# Recognition of universal stress protein UspA by a minibinder

Target, UspA from Micrococcaceae: MAIILAAADSPAGHAARDFAVQEARRRDTDLVVFPVDGSEPDAAAFDYQRVSFERAAARSRDAVGDLVDLTNREDVEAVVVGVRRRSPAGKIFLGSSAQQIILESAVPVISVKPAPGH

Starting minibinder, 65 residues: DITVNRPLSDEEIRELLIEVFDSIKEGETIVFSLIEENGIRATLLIRKVDGVIHVTLIGERPANQ

A model of the two together, with the target as the first chain:
């Protein structure tokens, strides 16, 4: 069994990462780290032994589409994605990547907001 | 619950999702239903648990009625 992290190098992405590690540990699953913003995930940031790293195909024009395809793998239970705020106290901002994952994922999507003050 | 009886653009859908995410209360479940131009319904089950929002896309018409 596995959960997927839609990894991004941003405050929202880091909140989602921290949640995904805790959730994978709680579920006793693998954690698949999949970057959606072209960043290189930092393996040292993951305090969890069952982590693997996957990424869009080199010729892919759509990393998010590749992630959505991965949600069809039979062992995948959920996807974790970060959502950010437009301002410290304002409404959330729902980017096109998060919207696509929410509307197209074959499994539940867990949307994580960054902690206050970050 | 929210039902939209006309096709929406990606931007309109984003705006409605933002409104739901901002208004949903801890422990609340909201069913959000959209009608697409081809008549297919897309239904989202949105629930807030421990400050985290879970979204499940429910396929068109469950087999058992």

The site had two adjoining parts. The binder's first helix lay against a largely hydrophobic target loop, Lys91 to Gly95, and the following helix, which carried Gln99, Ile102 and Leu103. The binder's fourth strand paired with a target strand through backbone hydrogen bonds to Val109 and Ser111.

All structures and changes in binding came from computation, not experiment. Each candidate was made from, and compared with, the best design up to that point, called the reference.

## D10E

Binder Asp10, in the first helix, made a backbone hydrogen bond to target Gln99. Lengthening it to glutamate left predicted binding essentially unchanged. Glu10 kept that bond and added another to Gln99, perhaps worth little in competition with water. The starting design remained the reference.

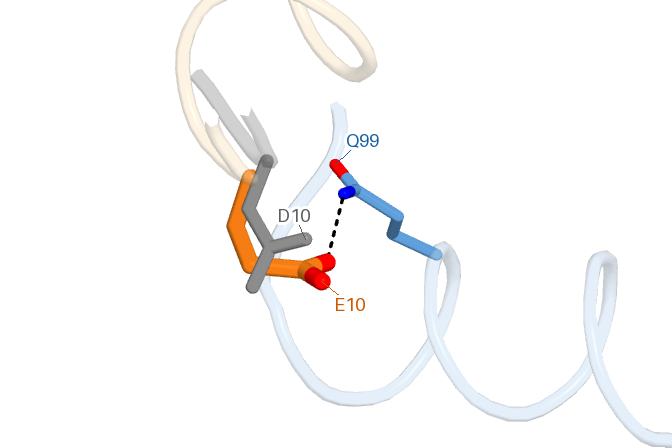
D10E beside target Gln99, with the old side chain in gray, the new one in orange and the target in blue. Only one of the repeated predictions is pictured each time, with dashes for its possible hydrogen bonds; a bond that most other predictions lack is treated as absent in the text.

## I53K

Lysine replaced binder Ile53, whose backbone paired with that of target Ser111. Computed binding went down sharply, and the mutation was dropped. The candidate could not be placed reliably on the target. Losing a β-branched, strand-favoring residue may have disturbed the pairing, and a positive charge near target Lys113 may have added repulsion.

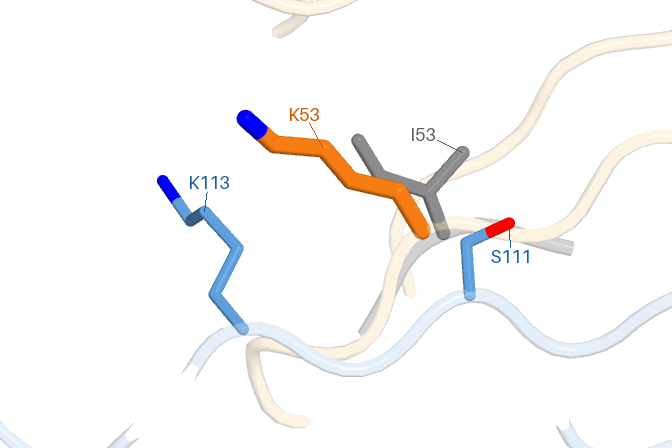
I53K laid onto the reference pose, with target Ser111 and Lys113.

## I18V

Binder Ile18, which rested against target Ile92 and Leu94, was shortened to valine. Predicted affinity was about the same, so the reference stood. Val18 retained only the Ile92 contact, and binder Asp22 lost its hydrogen bond to that residue's backbone. The helix apparently tolerated a somewhat looser fit here.

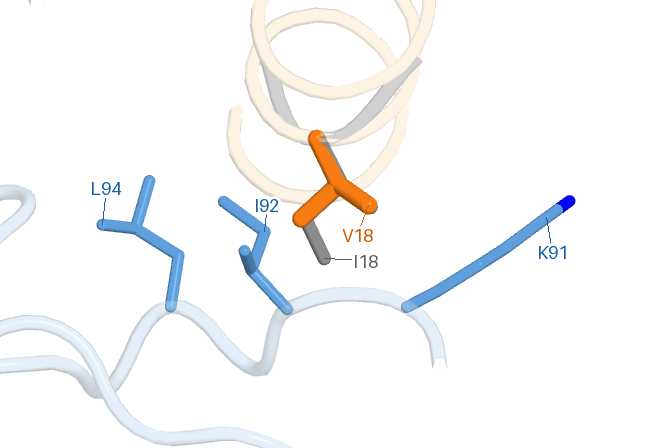
I18V with target Lys91, Ile92 and Leu94.

## D22N/H54I

This candidate changed both parts of the interface. Binder Asp22 had touched target Lys91 and hydrogen-bonded to the Ile92 backbone, while binder His54 had lain against target Ile110. The result was a large predicted gain, and the candidate became the reference.

Asn22 preserved the aspartate's contacts and also nestled against Ile92, whereas Ile54 only grazed target Pro108, Val109 and Ile110. Along the binder helix, Arg14 reached target Ser96, Phe21 reached Leu94, and Ile18 traded Ile92 for Phe93. A neutral amide may suit the hydrophobic loop, and isoleucine may steady the strand, but neither mutation was tested alone.

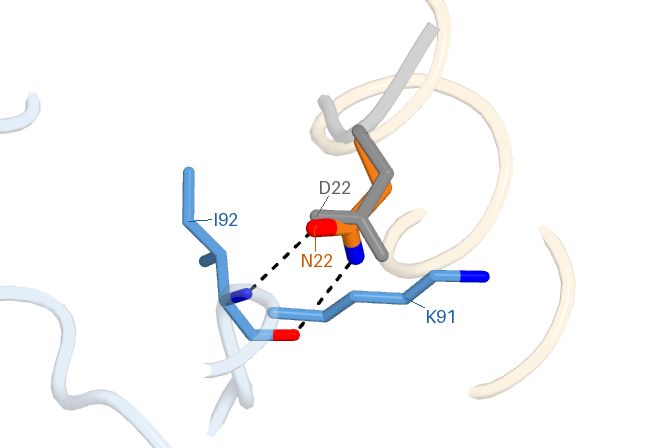
D22N with target Lys91 and Ile92.

## L17P

Proline was placed in the binder helix at Leu17, which had contacted target Leu94. Predicted binding was greatly reduced, and leucine stayed. No trustworthy model of the complex emerged. Proline lacks the backbone NH needed for helical hydrogen bonding, so it probably distorted the helix.

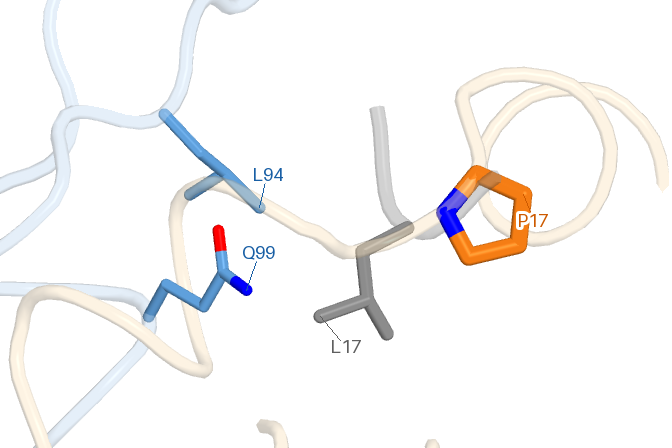
L17P laid onto the reference pose, with target Leu94 and Gln99.

## L17F

The same leucine, next to target Leu94, was changed to phenylalanine. Computed binding went up markedly, making this the new reference. The ring touched target Leu94, Gln99, Ile102 and Leu103. Binder Ile13 and Arg14 gained contacts with Gln99, although binder Leu44 lost Leu103. In this background, the larger side chain seemed to bridge the target's loop and helix.

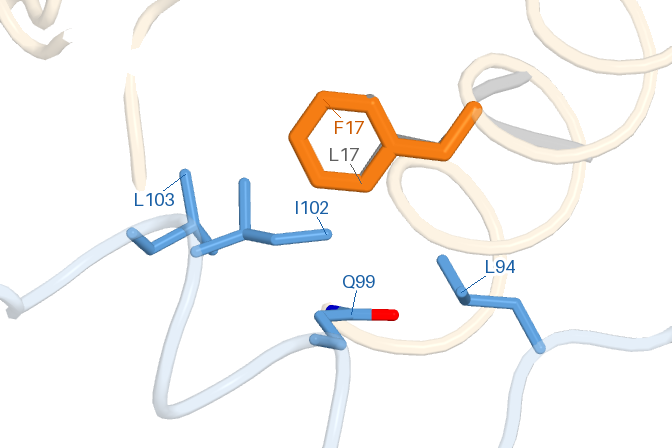
L17F with target Leu94, Gln99, Ile102 and Leu103.

## A42K

Ala42, in the binder's third strand, had no persistent contact with the target. With lysine there, predicted affinity was higher, and the mutation was carried forward. Lys42 hydrogen-bonded to the backbone of target Leu103. Carbonyls near the end of a helix often lack partners, and a long donor side chain plausibly satisfied one.

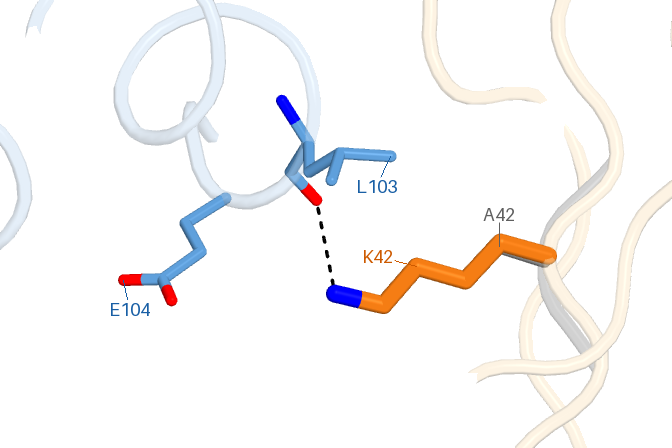
A42K with target Leu103 and Glu104.

## I54V

Binder Ile54, in light contact with target Pro108, Val109 and Ile110, was trimmed to valine. Computed binding held steady, and isoleucine was retained. Val54 brushed the same residues, suggesting that either β-branched side chain served and that the extra carbon contributed little.

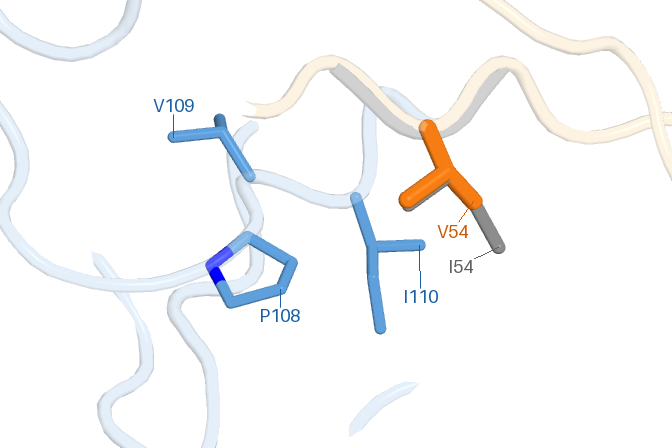
I54V with target Pro108, Val109 and Ile110.

## F17L/F32L/V55A

Three binder side chains were made smaller. Phe17 had spanned target Leu94, Gln99, Ile102 and Leu103, while Phe32, in the second strand, had no lasting target contact. Val55 had touched target Ile102 and paired with the Val109 backbone. Predicted binding was improved, and all three mutations entered the reference.

Leu17 touched only Leu94, Leu32 stayed off the interface, and Ala55 kept just the backbone bond. Elsewhere, binder Phe21 met target Leu94 and binder Leu44 met Ile102. Binder Arg14 exchanged its backbone bond to Gln99 for packing, and Ile53 lost a hydrogen bond to target Ser111, though their backbones stayed paired. The binder may have settled differently, but the contacts did not explain a gain that came with giving up Phe17.

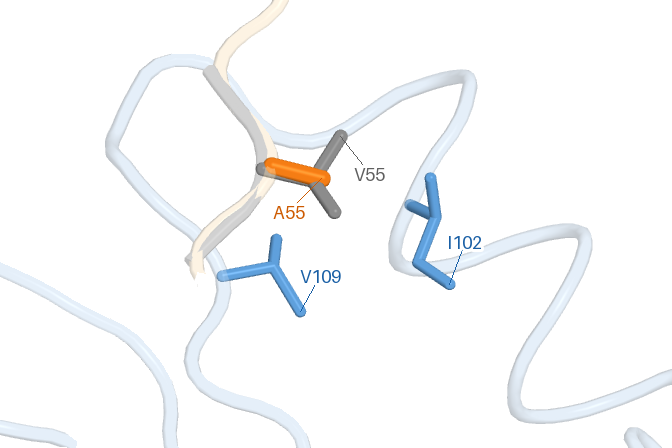
V55A with target Ile102 and Val109.

## D1N/V31E

Neither Asp1, at the binder's amino terminus, nor Val31, in its second strand, had engaged the target. Mutating both brought no appreciable predicted gain or loss, and neither change was kept. Asn1 and Glu31 also lay away from the target, which probably explained the indifference to charge.

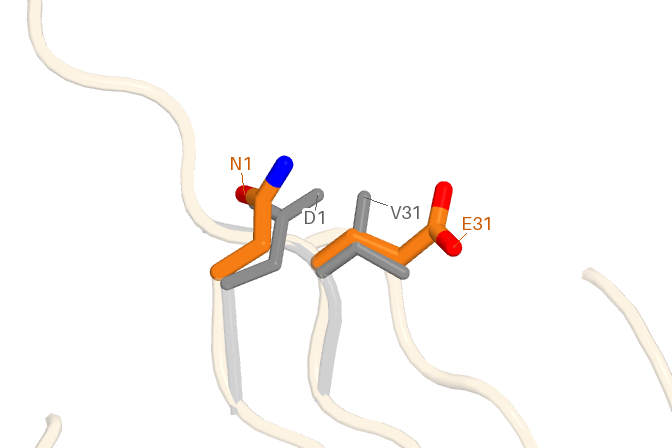
D1N and V31E, with no target residue near enough to be drawn.

## I18W/F21W/A55Y

Large aromatic residues went into three binder positions. Ile18 had contacted target Phe93 and Leu94, Phe21 had sat among Ile92, Leu94 and Ile102, and Ala55 had paired with Val109. Predicted affinity was lower, and the reference stood.

Tyr55 kept the pairing and reached Ile102, but Trp18 left the interface and Trp21 shifted to target Val83 and Lys113. Binder Asn22 lost its hold on the loop. The added bulk may have pushed this end of the helix off the loop, outweighing new contacts at binder Ile13 and Ile53.

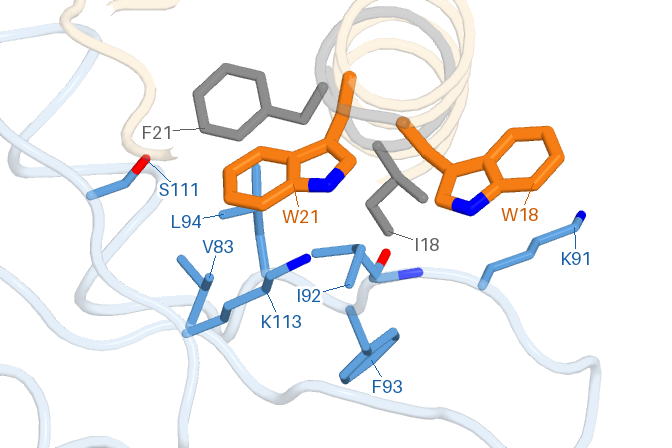
F21W and I18W with target Val83, Lys91 to Leu94, Ser111 and Lys113.

## I13H/R14G

Binder Ile13 had skimmed target Gln99 and Leu103, while its neighbor Arg14 had leaned on Leu94 and Gln99 and hydrogen-bonded to the latter. Replacing the pair gave a predicted loss, and the candidate was set aside. His13 and Gly14 made only faint contact with Gln99, and binder Leu44 lost target Ile102. Glycine removed arginine's reach and may have loosened the helix, though His13 could have shared the cost.

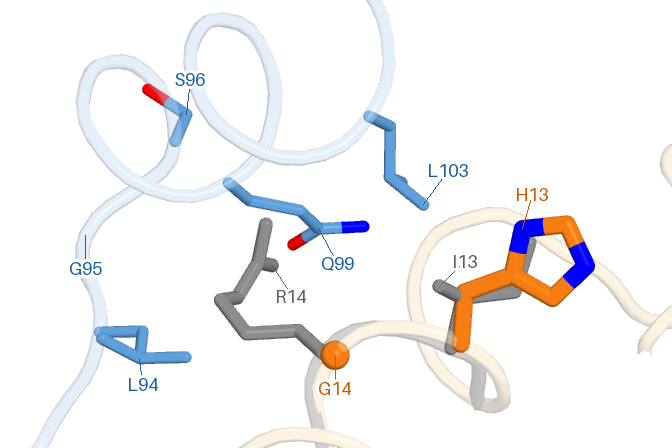
R14G and I13H with target Leu94, Gly95, Ser96, Gln99 and Leu103.

## I13D/N22D/A55Y

In the reference, binder Ile13 lay loosely against target Gln99 and Leu103, Asn22 engaged Lys91 and Ile92, and Ala55 paired with Val109. With all three mutated, computed binding went down, and none was adopted.

Asp13 grazed Gln99, Asp22 kept only Lys91, and Tyr55 added Ile102. Binder Arg14 and Leu17 gained contacts, but Ile18 lost target Phe93, and Phe21 lost Leu94 and Ile102. Carboxylates beside a hydrophobic surface, or crowding by tyrosine, could have been responsible.

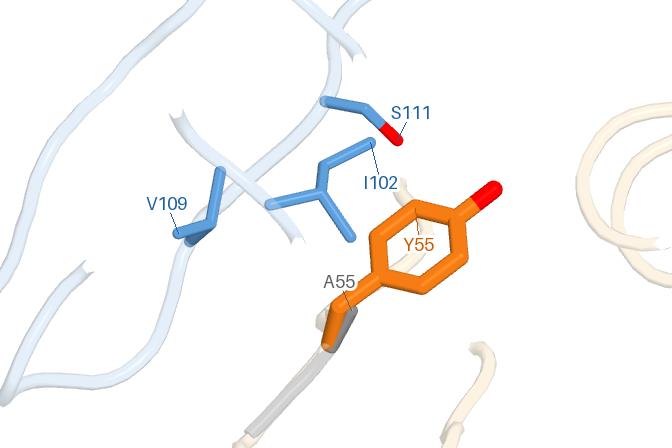
A55Y with target Ile102, Val109 and Ser111.

## R14P/N22D/L44M

Before these mutations, binder Arg14 contacted target Leu94 and Gln99, Asn22 contacted Lys91 and Ile92, and Leu44 contacted Ile102. Predicted binding was reduced, leaving the reference in place.

Pro14 touched only Gln99, Asp22 kept the hydrogen bond to Ile92 but not the packing, and Met44 moved to Leu103. Binder Asp10 lost its bond to Gln99, Phe21 lost Leu94, and Ile18 swapped Phe93 for Ile92. Proline in the helix was a likely cause, but its effect was not isolated.

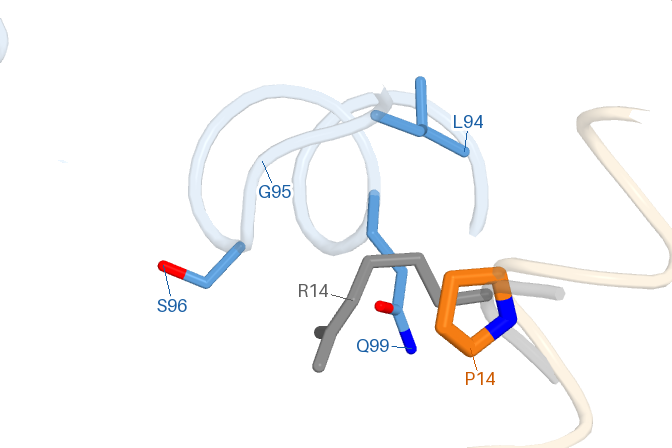
R14P with target Leu94, Gly95, Ser96 and Gln99.

## R14K

Lysine took the place of binder Arg14, which had touched target Leu94 and hydrogen-bonded to Gln99. Predicted affinity was comparable, and arginine remained. Lys14 lay against Gln99 and hydrogen-bonded to target Ser96 instead, so another long, cationic donor apparently sufficed.

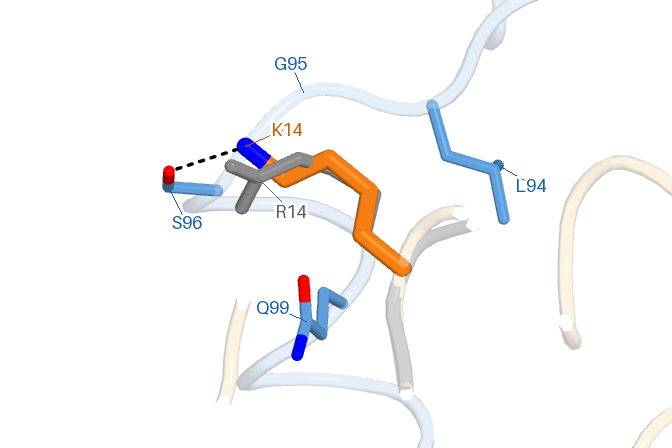
R14K with target Leu94, Gly95, Ser96 and Gln99.

## D10S

Binder Asp10, bonded through its backbone to target Gln99, was changed to serine. Computed binding stayed level, and the mutation was not kept. Ser10 added a hydrogen bond to Gln99, while binder Asn22 lost its packing against target Ile92. As with glutamate, the backbone bond survived, which may be why the side chain mattered little.

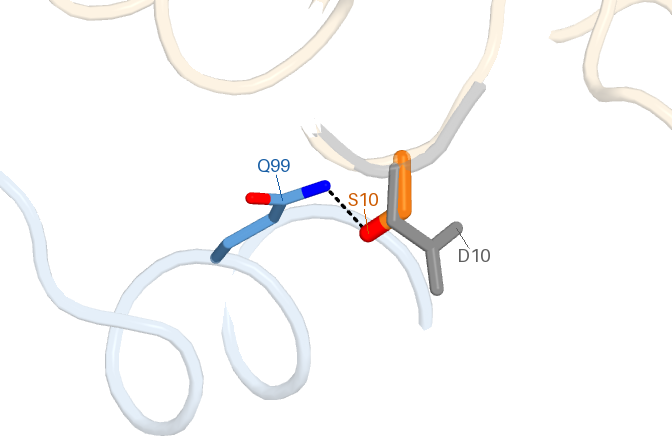
D10S with target Gln99.

## D22N/F32L/A42K/H54I/V55A

The best design overall was the one reached with F17L/F32L/V55A, which had returned position 17 to its original leucine. Its predicted affinity was far higher than that of the start, and its interface was modelled with confidence.

Final sequence: DITVNRPLSDEEIRELLIEVFNSIKEGETIVLSLIEENGIRKTLLIRKVDGVIIATLIGERPANQ

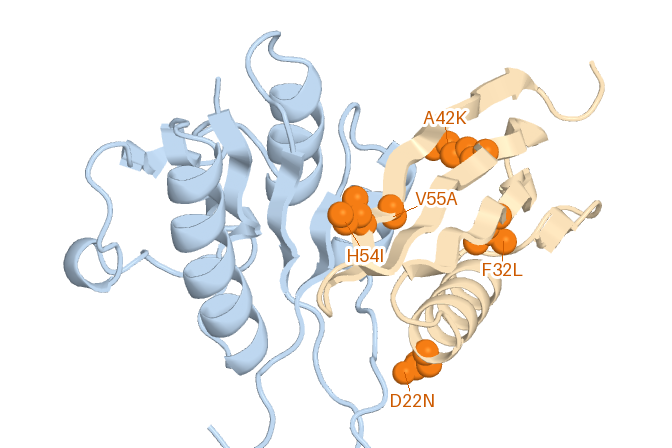
The final complex, with the target in pale blue, the binder in pale orange and side chains that differ from the start as orange spheres.

## What UspA asked of a binder

The predictions favored an intact helix presenting hydrophobic residues at binder positions 17, 18 and 21 to target Ile92, Phe93, Leu94 and Ile102. Phenylalanine at 17 was strongly favored in one background, although the best design carried leucine. Around this patch, they favored arginine or lysine at 14, lysine at 42 to reach the target Leu103 backbone and, on evidence from combined mutations only, asparagine at 22.

They also favored a strand paired with target Val109 and Ser111, with isoleucine at binder position 53, isoleucine or valine at 54, and a small residue at 55. Positions 1, 10 and 31 tolerated the changes tried. The predictions argued against proline in the helix and lysine at 53 and, less certainly because the mutations came in groups, against glycine at 14, aspartate at 13 or 22, tryptophan at 18 or 21, and tyrosine at 55.